User: The target is elongation factor P.

Target sequence: MRIYHSNNFRSGRKIIFENEPCLIESSEFVKPGKGQSFVRVKLRKLLTKQLIEKTFKSTDSLEIADIIEYTLSYLYNDGRFWYFINNNTFEELSVDEKIIGVHKKWLLEQDTCIVTLWNNQPISITPNNFVNLKVIHVQATLKGDTINTSSTKLATLSTGAIVRVPLFIQVGSLIKVDTRSGEYVSRIK

Starting binder: QFFFFFILFKYASGGNNSKHGYFIFLLQIAILNLMIRLEESGGKDEYDKIRIKRLEEVLERKLKQ

Here is the predicted structure of the unmutated complex.
Amino acid sequence: MRIYHSNNFRSGRKIIFENEPCLIESSEFVKPGKGQSFVRVKLRKLLTKQLIEKTFKSTDSLEIADIIEYTLSYLYNDGRFWYFINNNTFEELSVDEKIIGVHKKWLLEQDTCIVTLWNNQPISITPNNFVNLKVIHVQATLKGDTINTSSTKLATLSTGAIVRVPLFIQVGSLIKVDTRSGEYVSRIK
Amino acid sequence: QFFFFFILFKYASGGNNSKHGYFIFLLQIAILNLMIRLEESGGKDEYDKIRIKRLEEVLERKLKQ
Repeated sequence: MRIYHSNNFRSGRKIIFENEPCLIESSEFVKPGKGQSFVRVKLRKLLTKQLIEKTFKSTDSLEIADIIEYTLSYLYNDGRFWYFINNNTFEELSVDEKIIGVHKKWLLEQDTCIVTLWNNQPISITPNNFVNLKVIHVQATLKGDTINTSSTKLATLSTGAIVRVPLFIQVGSLIKVDTRSGEYVSRIK
Repeated sequence: QFFFFFILFKYASGGNNSKHGYFIFLLQIAILNLMIRLEESGGKDEYDKIRIKRLEEVLERKLKQ
């Protein structure tokens, strides 16, 4: 059994806490004038993305989490599973829709994404920070009675994502979107 | 099967649209992997047959681009 002692807790290390894999986002060693030294850590639960803060004694230790991240190419989905392939080993990986979640709208065939595994099971995916998506529908804009109408409109993208875009964007446009914010960045063509 | 591999290799080595061609190669590898798995199961896995069909549809779409 591999462990980290609390004096070795560092940002970036992955550990098991309460039977869940967690990422140490920060650690602070505290040596008060009186009393025992302790380590205050911020843990990101990898299954839920919840951030928690915990204090550990200098004698505490946590088991190392077996976390592996692969950069994989997205192939296709069947509504239940999303299927990926390793470009180098050609091994396939299926990821349940529940793990893909809201990220499904950012996955394009051919694009890569990071798939995070715990004990050889997918627990999350991370799409590219930016994706280029084709506009398939735009909100109708009417020259109406109001002069303060929005300078943007809603666009539906090829993946089903809905993104607010400038009025000059037309159906057939290829646009860059920031997948972290869900926001339009620029027109590609 | 054998012939299929040679065609895949030539596409993957193409200079123009090399990223697109490599993805076509990956799709063909994924289909082959499923065909092998289906043969090892004696053709019993109906889900693998459906997956192959879906991959072939993606492949055909990408070949037309």

Advisor: Every structure and outcome here is predicted; none comes from measurement.

User: Does the binder variant Asn33Gln/Ile50Arg/Arg54Lys gain or lose affinity compared with the start?

Advisor: It gains predicted affinity, and all three mutations carry forward. Asn33 only grazes target Phe90, whereas the longer Gln33 hydrogen-bonds to its backbone. Lys54 rests against target Tyr76 as the arginine does, and position 50 makes no lasting contact either way. The new hydrogen bond is a plausible cause, though it is not tested alone.

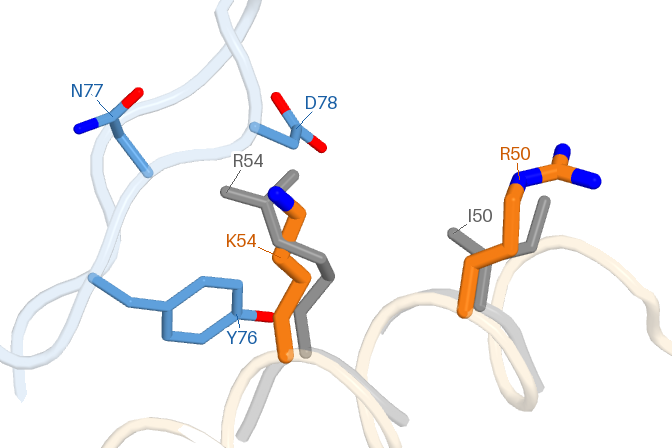
Arg54Lys and Ile50Arg near target Tyr76, Asn77 and Asp78, with old side chains gray, new ones orange and target residues blue. Throughout, dashed lines are the polar contacts of just the one model drawn; the discussion ignores those that don't recur across predictions.

User: Would Lys19Leu/Phe25Asp/Ile29Met loosen that design's grip?

Advisor: Yes, its predicted grip loosens sharply, so the variant is dropped. Phe25 lies against target Phe90, and Asp25 gives up that contact. Met29 still meets the same ring, while Leu19 makes a backbone hydrogen bond to target Gln110, which Lys19 only brushes. Replacing an aromatic partner of Phe90 with a charged group is the likeliest cost.

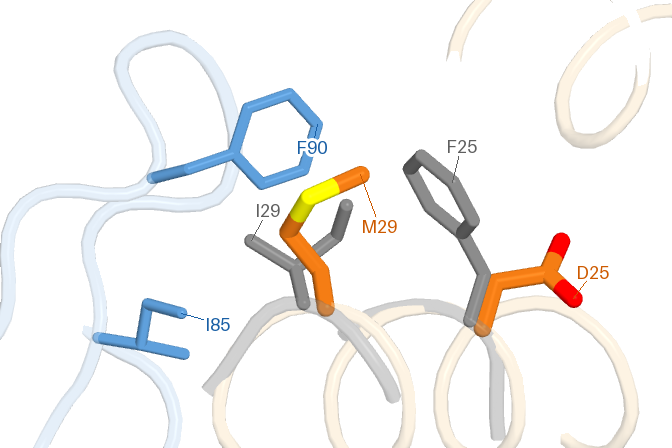
Ile29Met and Phe25Asp beside target Ile85 and Phe90.

User: Would Tyr47Phe/Arg51Asn/Arg61Met bind any differently from the best design so far?

Advisor: Yes, far more weakly in the prediction. Lacking a hydroxyl, Phe47 touches target Tyr83 but loses the hydrogen bonds to it and to Asp78. Asn51 hydrogen-bonds to target Tyr76 and Tyr83 but cannot keep the arginine's salt bridge to Glu92, and Met61 loses the bridge to target Glu109. These polar losses probably outweigh a new contact between binder Ile29 and target Ile85.

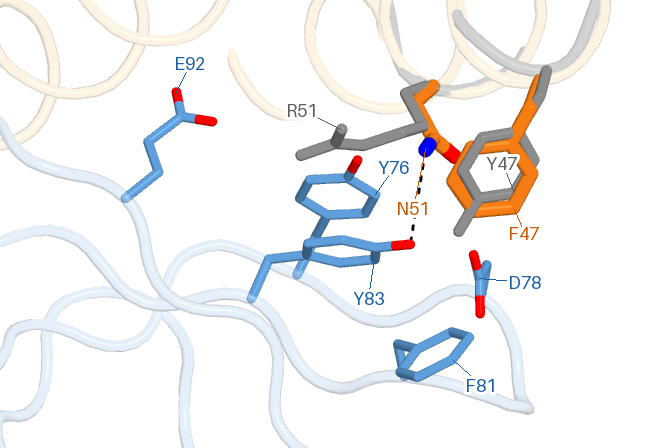
Arg51Asn and Tyr47Phe among target Tyr76, Asp78, Tyr83 and Glu92.

User: Is Arg61Leu alone a gain or a loss for binding?

Advisor: A predicted loss, so Arg61 stays. Leucine cannot form the salt bridge with target Glu109. Elsewhere, binder Leu26 parts from target Asn87, while binder Lys19 gains contact with target Gln110 and a bridge to Asp111. That exchange apparently fails to compensate, suggesting that the positive charge at 61 matters.

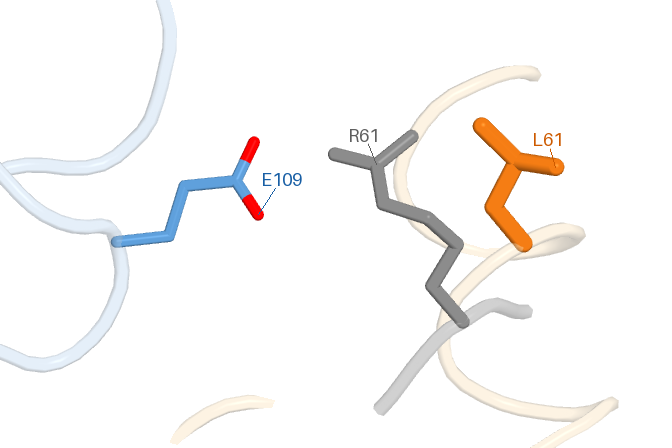
Arg61Leu beside target Glu109.

User: Explain whether Lys62Phe gains or loses affinity.

Advisor: It gains computed affinity and becomes the best design so far. Lys62 leans on target Glu109 alone, whereas Phe62 covers both Glu109 and Gln110, and binder Lys19 adds a backbone hydrogen bond to Gln110. Even polar side chains have carbon-rich stems, and a broad ring may fit against these better than lysine does.

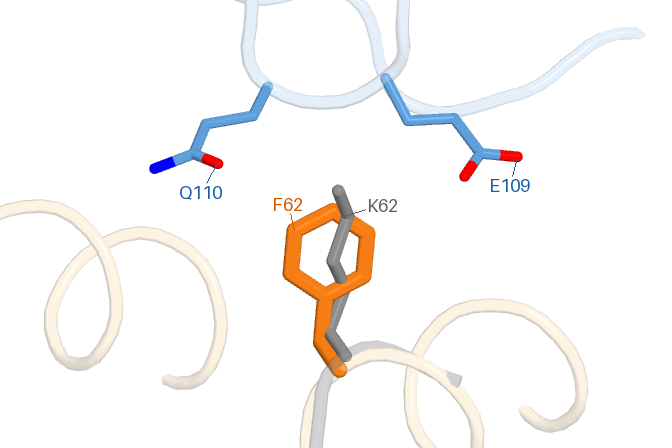
Lys62Phe beside target Glu109 and Gln110.

User: If Ile7Lys/Lys10Arg/Ser41Glu were made, would it lose grip?

Advisor: No, its modelled grip stays about the same, and the mutations are not kept. None of these positions has a stable contact with the target before or after, which probably explains why added charges are tolerated.

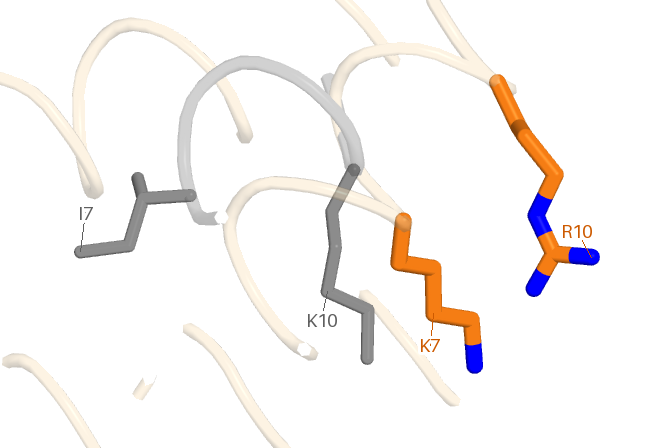
Ile7Lys and Lys10Arg, with the old binder laid onto the new pose and no target residue near enough to draw.

User: Would Phe6Val/Glu39Lys/Lys64Ala change how strongly it binds?

Advisor: No, essentially no change is predicted, and the variant is set aside. The mutations fall one in each helix, and neither the old nor the new side chains engage the target steadily.

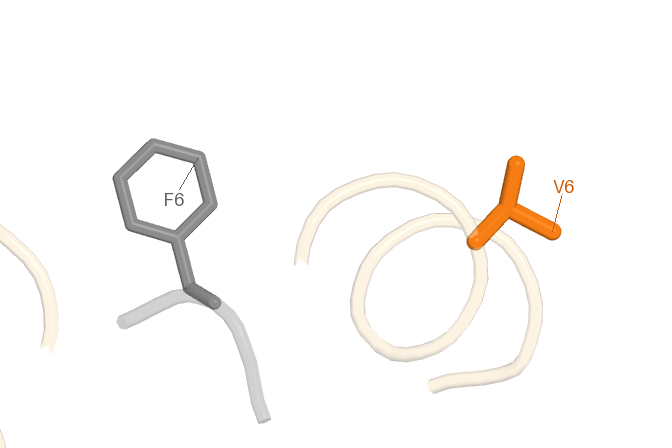
Phe6Val, with the old binder superposed on the new pose and no target residue within drawing range.

User: Is Gly14Lys a gain or a loss, in your view?

Advisor: Seemingly neither; the prediction is a wash, and Gly14 stays. This binder loop position has no persistent target contact, even with lysine's long reach.

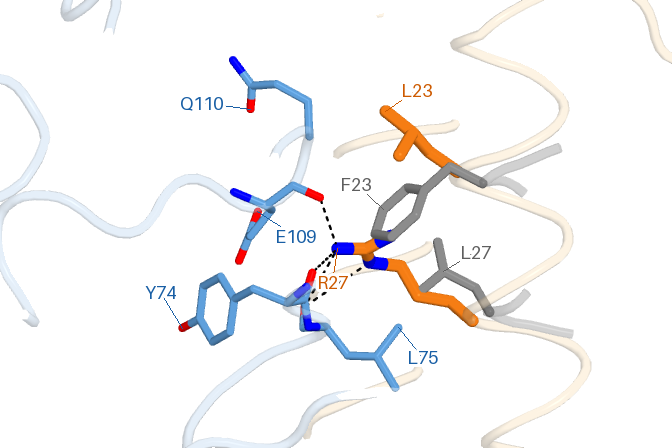
Gly14Lys, with no target residue close enough to show.

User: Does Phe23Leu/Leu27Arg/Lys54Arg gain or lose affinity against the best design so far?

Advisor: It loses a great deal of predicted affinity. Phe23 spans target Leu75, Glu109 and Gln110, but the smaller Leu23 reaches only Gln110. Where Leu27 skims target Leu75, Arg27 hydrogen-bonds to the backbone of Tyr74, Leu75 and Glu109. Arg54 stays on target Tyr76 and adds a bond to the Asn77 backbone. However, binder Lys19, Leu26 and Arg51 each lose a contact. The extra hydrogen bonds seem unable to offset disturbed packing, though no single mutation can be blamed.

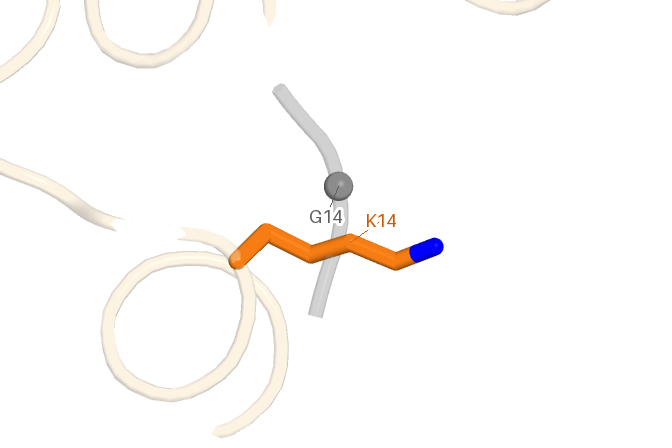
Phe23Leu and Leu27Arg near target Tyr74, Leu75, Glu109 and Gln110.

User: Would Tyr22Asp/Leu34Gly/Lys64Ala lose grip on the target?

Advisor: No, its grip is expected to stay much the same, and it is not adopted. Asp22 loses the tyrosine's hydrogen bond to the backbone of target Asn87, while positions 34 and 64 remain without steady contacts. Meanwhile, target Glu92 gains a hydrogen bond from binder Gln33 and a salt bridge from binder Arg37. Either the Tyr22 bond contributes little or these additions make up for it.

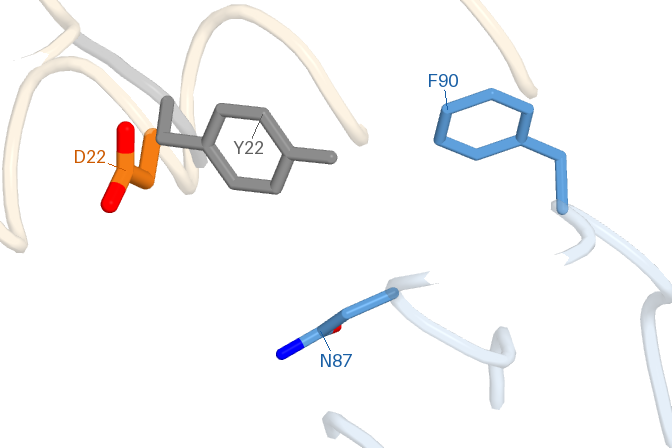
Tyr22Asp near target Asn87 and Phe90.

User: Would Phe3Lys bind any differently?

Advisor: No, essentially no differently in the model, so Phe3 remains. Neither residue holds on to the target, as at the other first-helix positions tried.

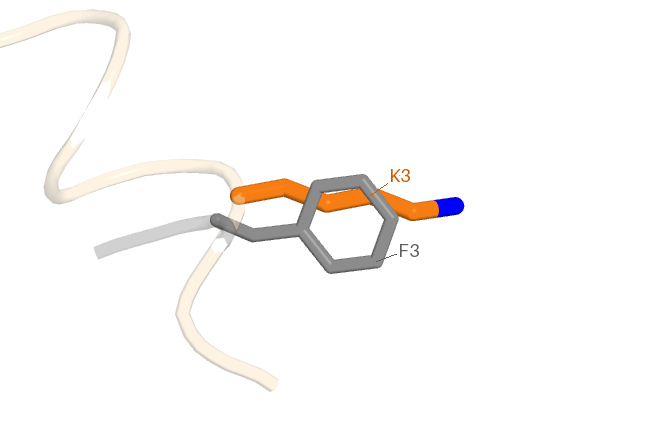
Phe3Lys, with no target residue near enough to appear.

User: Is Arg51Gln/Val58Met/Arg61Lys a gain or a loss?

Advisor: A large predicted loss, with no reliable placement on the target, so the new contacts are unknown. In the best design so far, Arg51 engages target Tyr76, Tyr83 and Glu92, while Val58 and Arg61 meet target Glu109. Neutral glutamine cannot preserve the Glu92 salt bridge, methionine may crowd the valine's site, and lysine is shorter than arginine. Any of these could contribute.

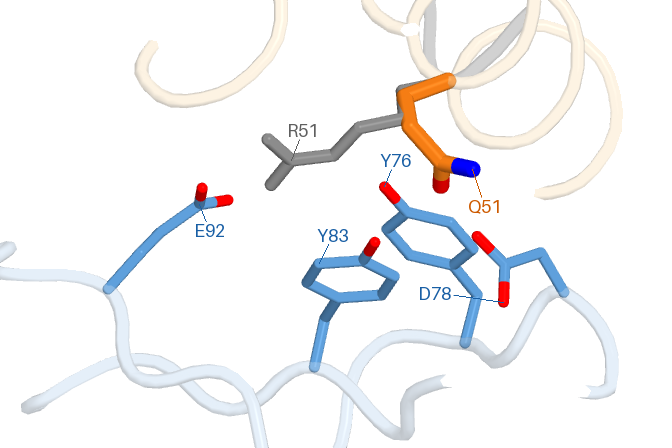
Arg51Gln laid onto the earlier design's pose, near target Tyr76, Asp78, Tyr83 and Glu92.

User: Does Phe6Val by itself gain or lose affinity?

Advisor: Neither; computed affinity is about conserved, and Phe6 is retained. Both side chains lack a steady target contact, consistent with the earlier variant containing this mutation.

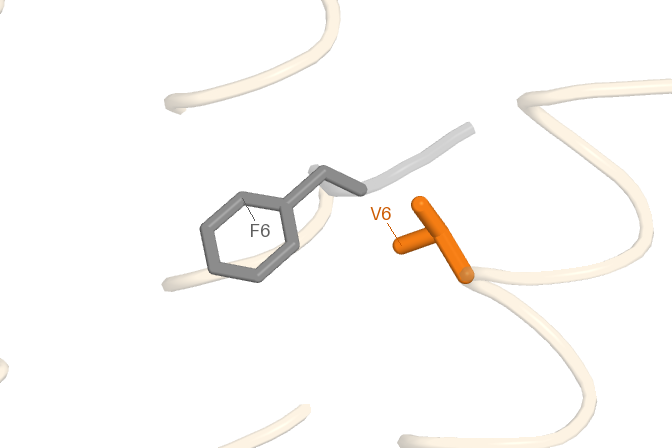
Phe6Val alone, with the old binder laid onto the new pose and no target residue close enough to draw.

User: If Tyr47Phe/Arg51Trp/Leu55Ala were made, would its grip loosen?

Advisor: Yes, greatly, according to the prediction, which finds no trustworthy bound arrangement. The mutations remove the hydroxyl that bonds to target Asp78 and Tyr83, the charge that pairs with target Glu92, and the leucine nestled against target Leu75 and Tyr76. Bulky tryptophan may also fit poorly, but these effects cannot be separated.

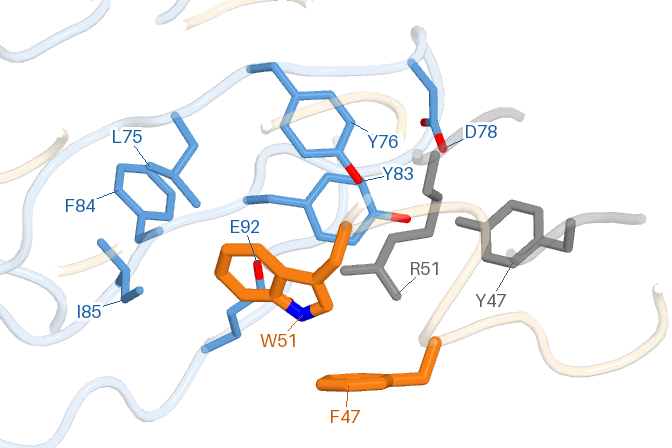
Arg51Trp and Tyr47Phe laid onto the earlier design's pose, near target Tyr76, Asp78, Tyr83 and Glu92.

User: Would Tyr22Phe/Ala30Met/Tyr47Thr bind differently from the best design so far?

Advisor: Yes, it is predicted to bind more weakly. Met30 settles against target Leu75 and Glu92, which alanine hardly reaches. Phe22 touches target Asn87 without the former hydrogen bond, and Thr47 loses both target Asp78 and Tyr83. Since an earlier variant tolerates losing Tyr22, shortening residue 47 is the stronger suspect, although Met30 is not cleared.

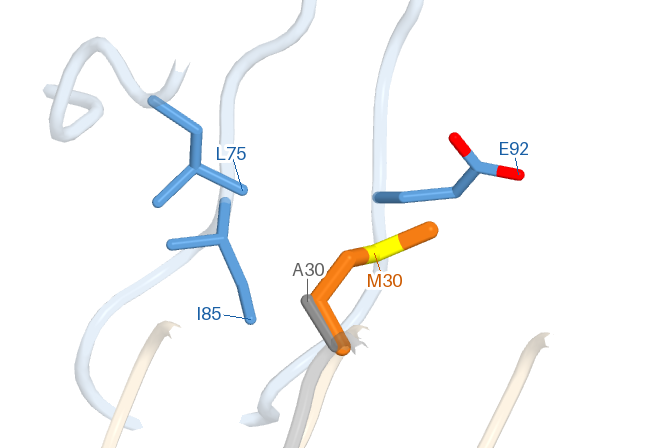
Ala30Met near target Leu75, Ile85 and Glu92.

User: Would you call Ile29Val a gain or a loss?

Advisor: Seemingly a wash for predicted binding, so Ile29 stays. Valine is one carbon smaller but still sits against target Phe90, suggesting that either branched hydrophobic side chain suffices.

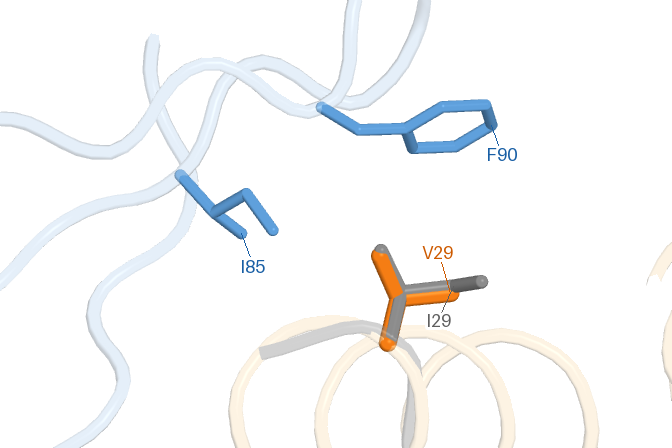
Ile29Val beside target Ile85 and Phe90.

User: Explain whether Ala30Asp/Lys54Phe/Val58Arg gains or loses affinity.

Advisor: Its predicted affinity falls steeply, and its position on the target becomes uncertain. Ala30 lies at the edge of target Leu75, Ile85 and Glu92, where aspartate could face both greasy surfaces and a like charge. Phe54 and Arg58 add bulk where Lys54 meets target Tyr76 and Val58 meets target Glu109, so crowding is also possible.

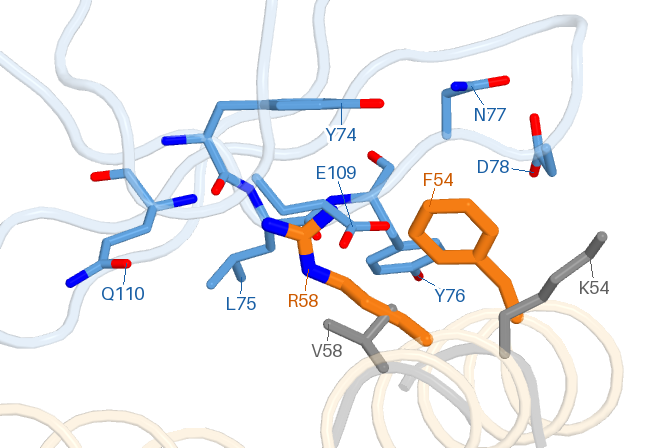
Val58Arg and Lys54Phe laid onto the earlier design's pose, near target Leu75, Tyr76, Asn77 and Glu109.

User: Would Val58His lose grip?

Advisor: Yes, its modelled grip loosens greatly, so Val58 stays. Valine simply rests on target Glu109, while histidine also touches target Tyr76 and hydrogen-bonds to Glu109 and the Leu75 backbone. Yet binder Lys19 loses its bond to target Gln110, and binder Leu26 and Arg51 lose packing against target Asn87 and Tyr76, respectively. The larger ring may shift the binder, gaining local bonds at the expense of the overall fit.

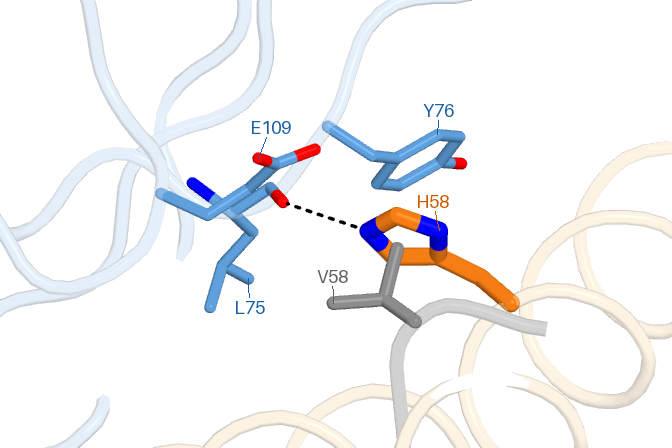
Val58His among target Leu75, Tyr76 and Glu109.

User: Which design is best overall, and what does this target want from a binder?

Advisor: The best carries Asn33Gln/Ile50Arg/Arg54Lys/Lys62Phe. It is predicted to bind far better than the start, with a confidently modelled interface.

Final binder: QFFFFFILFKYASGGNNSKHGYFIFLLQIAILQLMIRLEESGGKDEYDKRRIKKLEEVLERFLKQ

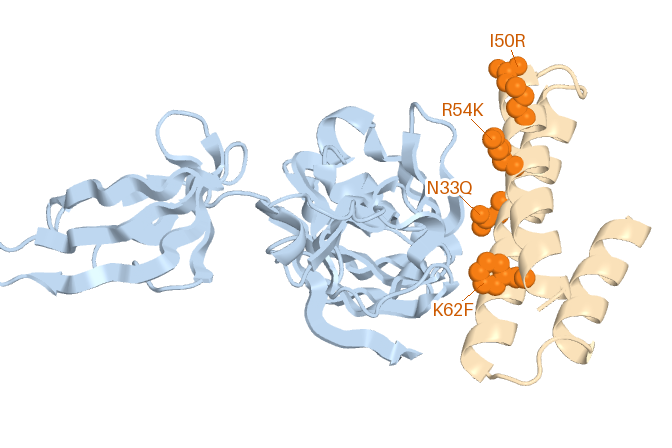
The whole final complex, with the target pale blue, the binder pale orange and side chains that differ from the start as orange spheres.

On the binder's second helix, the predictions favor hydrophobic packing: Phe23 against target Leu75, Glu109 and Gln110, and Phe25, Leu26 and isoleucine or valine at 29 around target Phe90, whose backbone binder Gln33 can reach.

On the third helix, they favor Tyr47 for hydrogen bonds to target Asp78 and Tyr83, and arginines at 51 and 61 for salt bridges to target Glu92 and Glu109. Lys54 and Leu55 cover target Tyr76, while compact Val58 and aromatic Phe62 fit against target Glu109. Single mutations support the choices at 58, 61 and 62; most others are inferred from contacts and combined changes.

The predictions argue against enlarging residue 58 or removing the charge at 61 and, less directly, against replacing Phe23, Tyr47 or Arg51 or putting aspartate at 25 or 30. Mutations away from the interface change little, and added hydrogen bonds appear worthwhile only when the existing packing survives.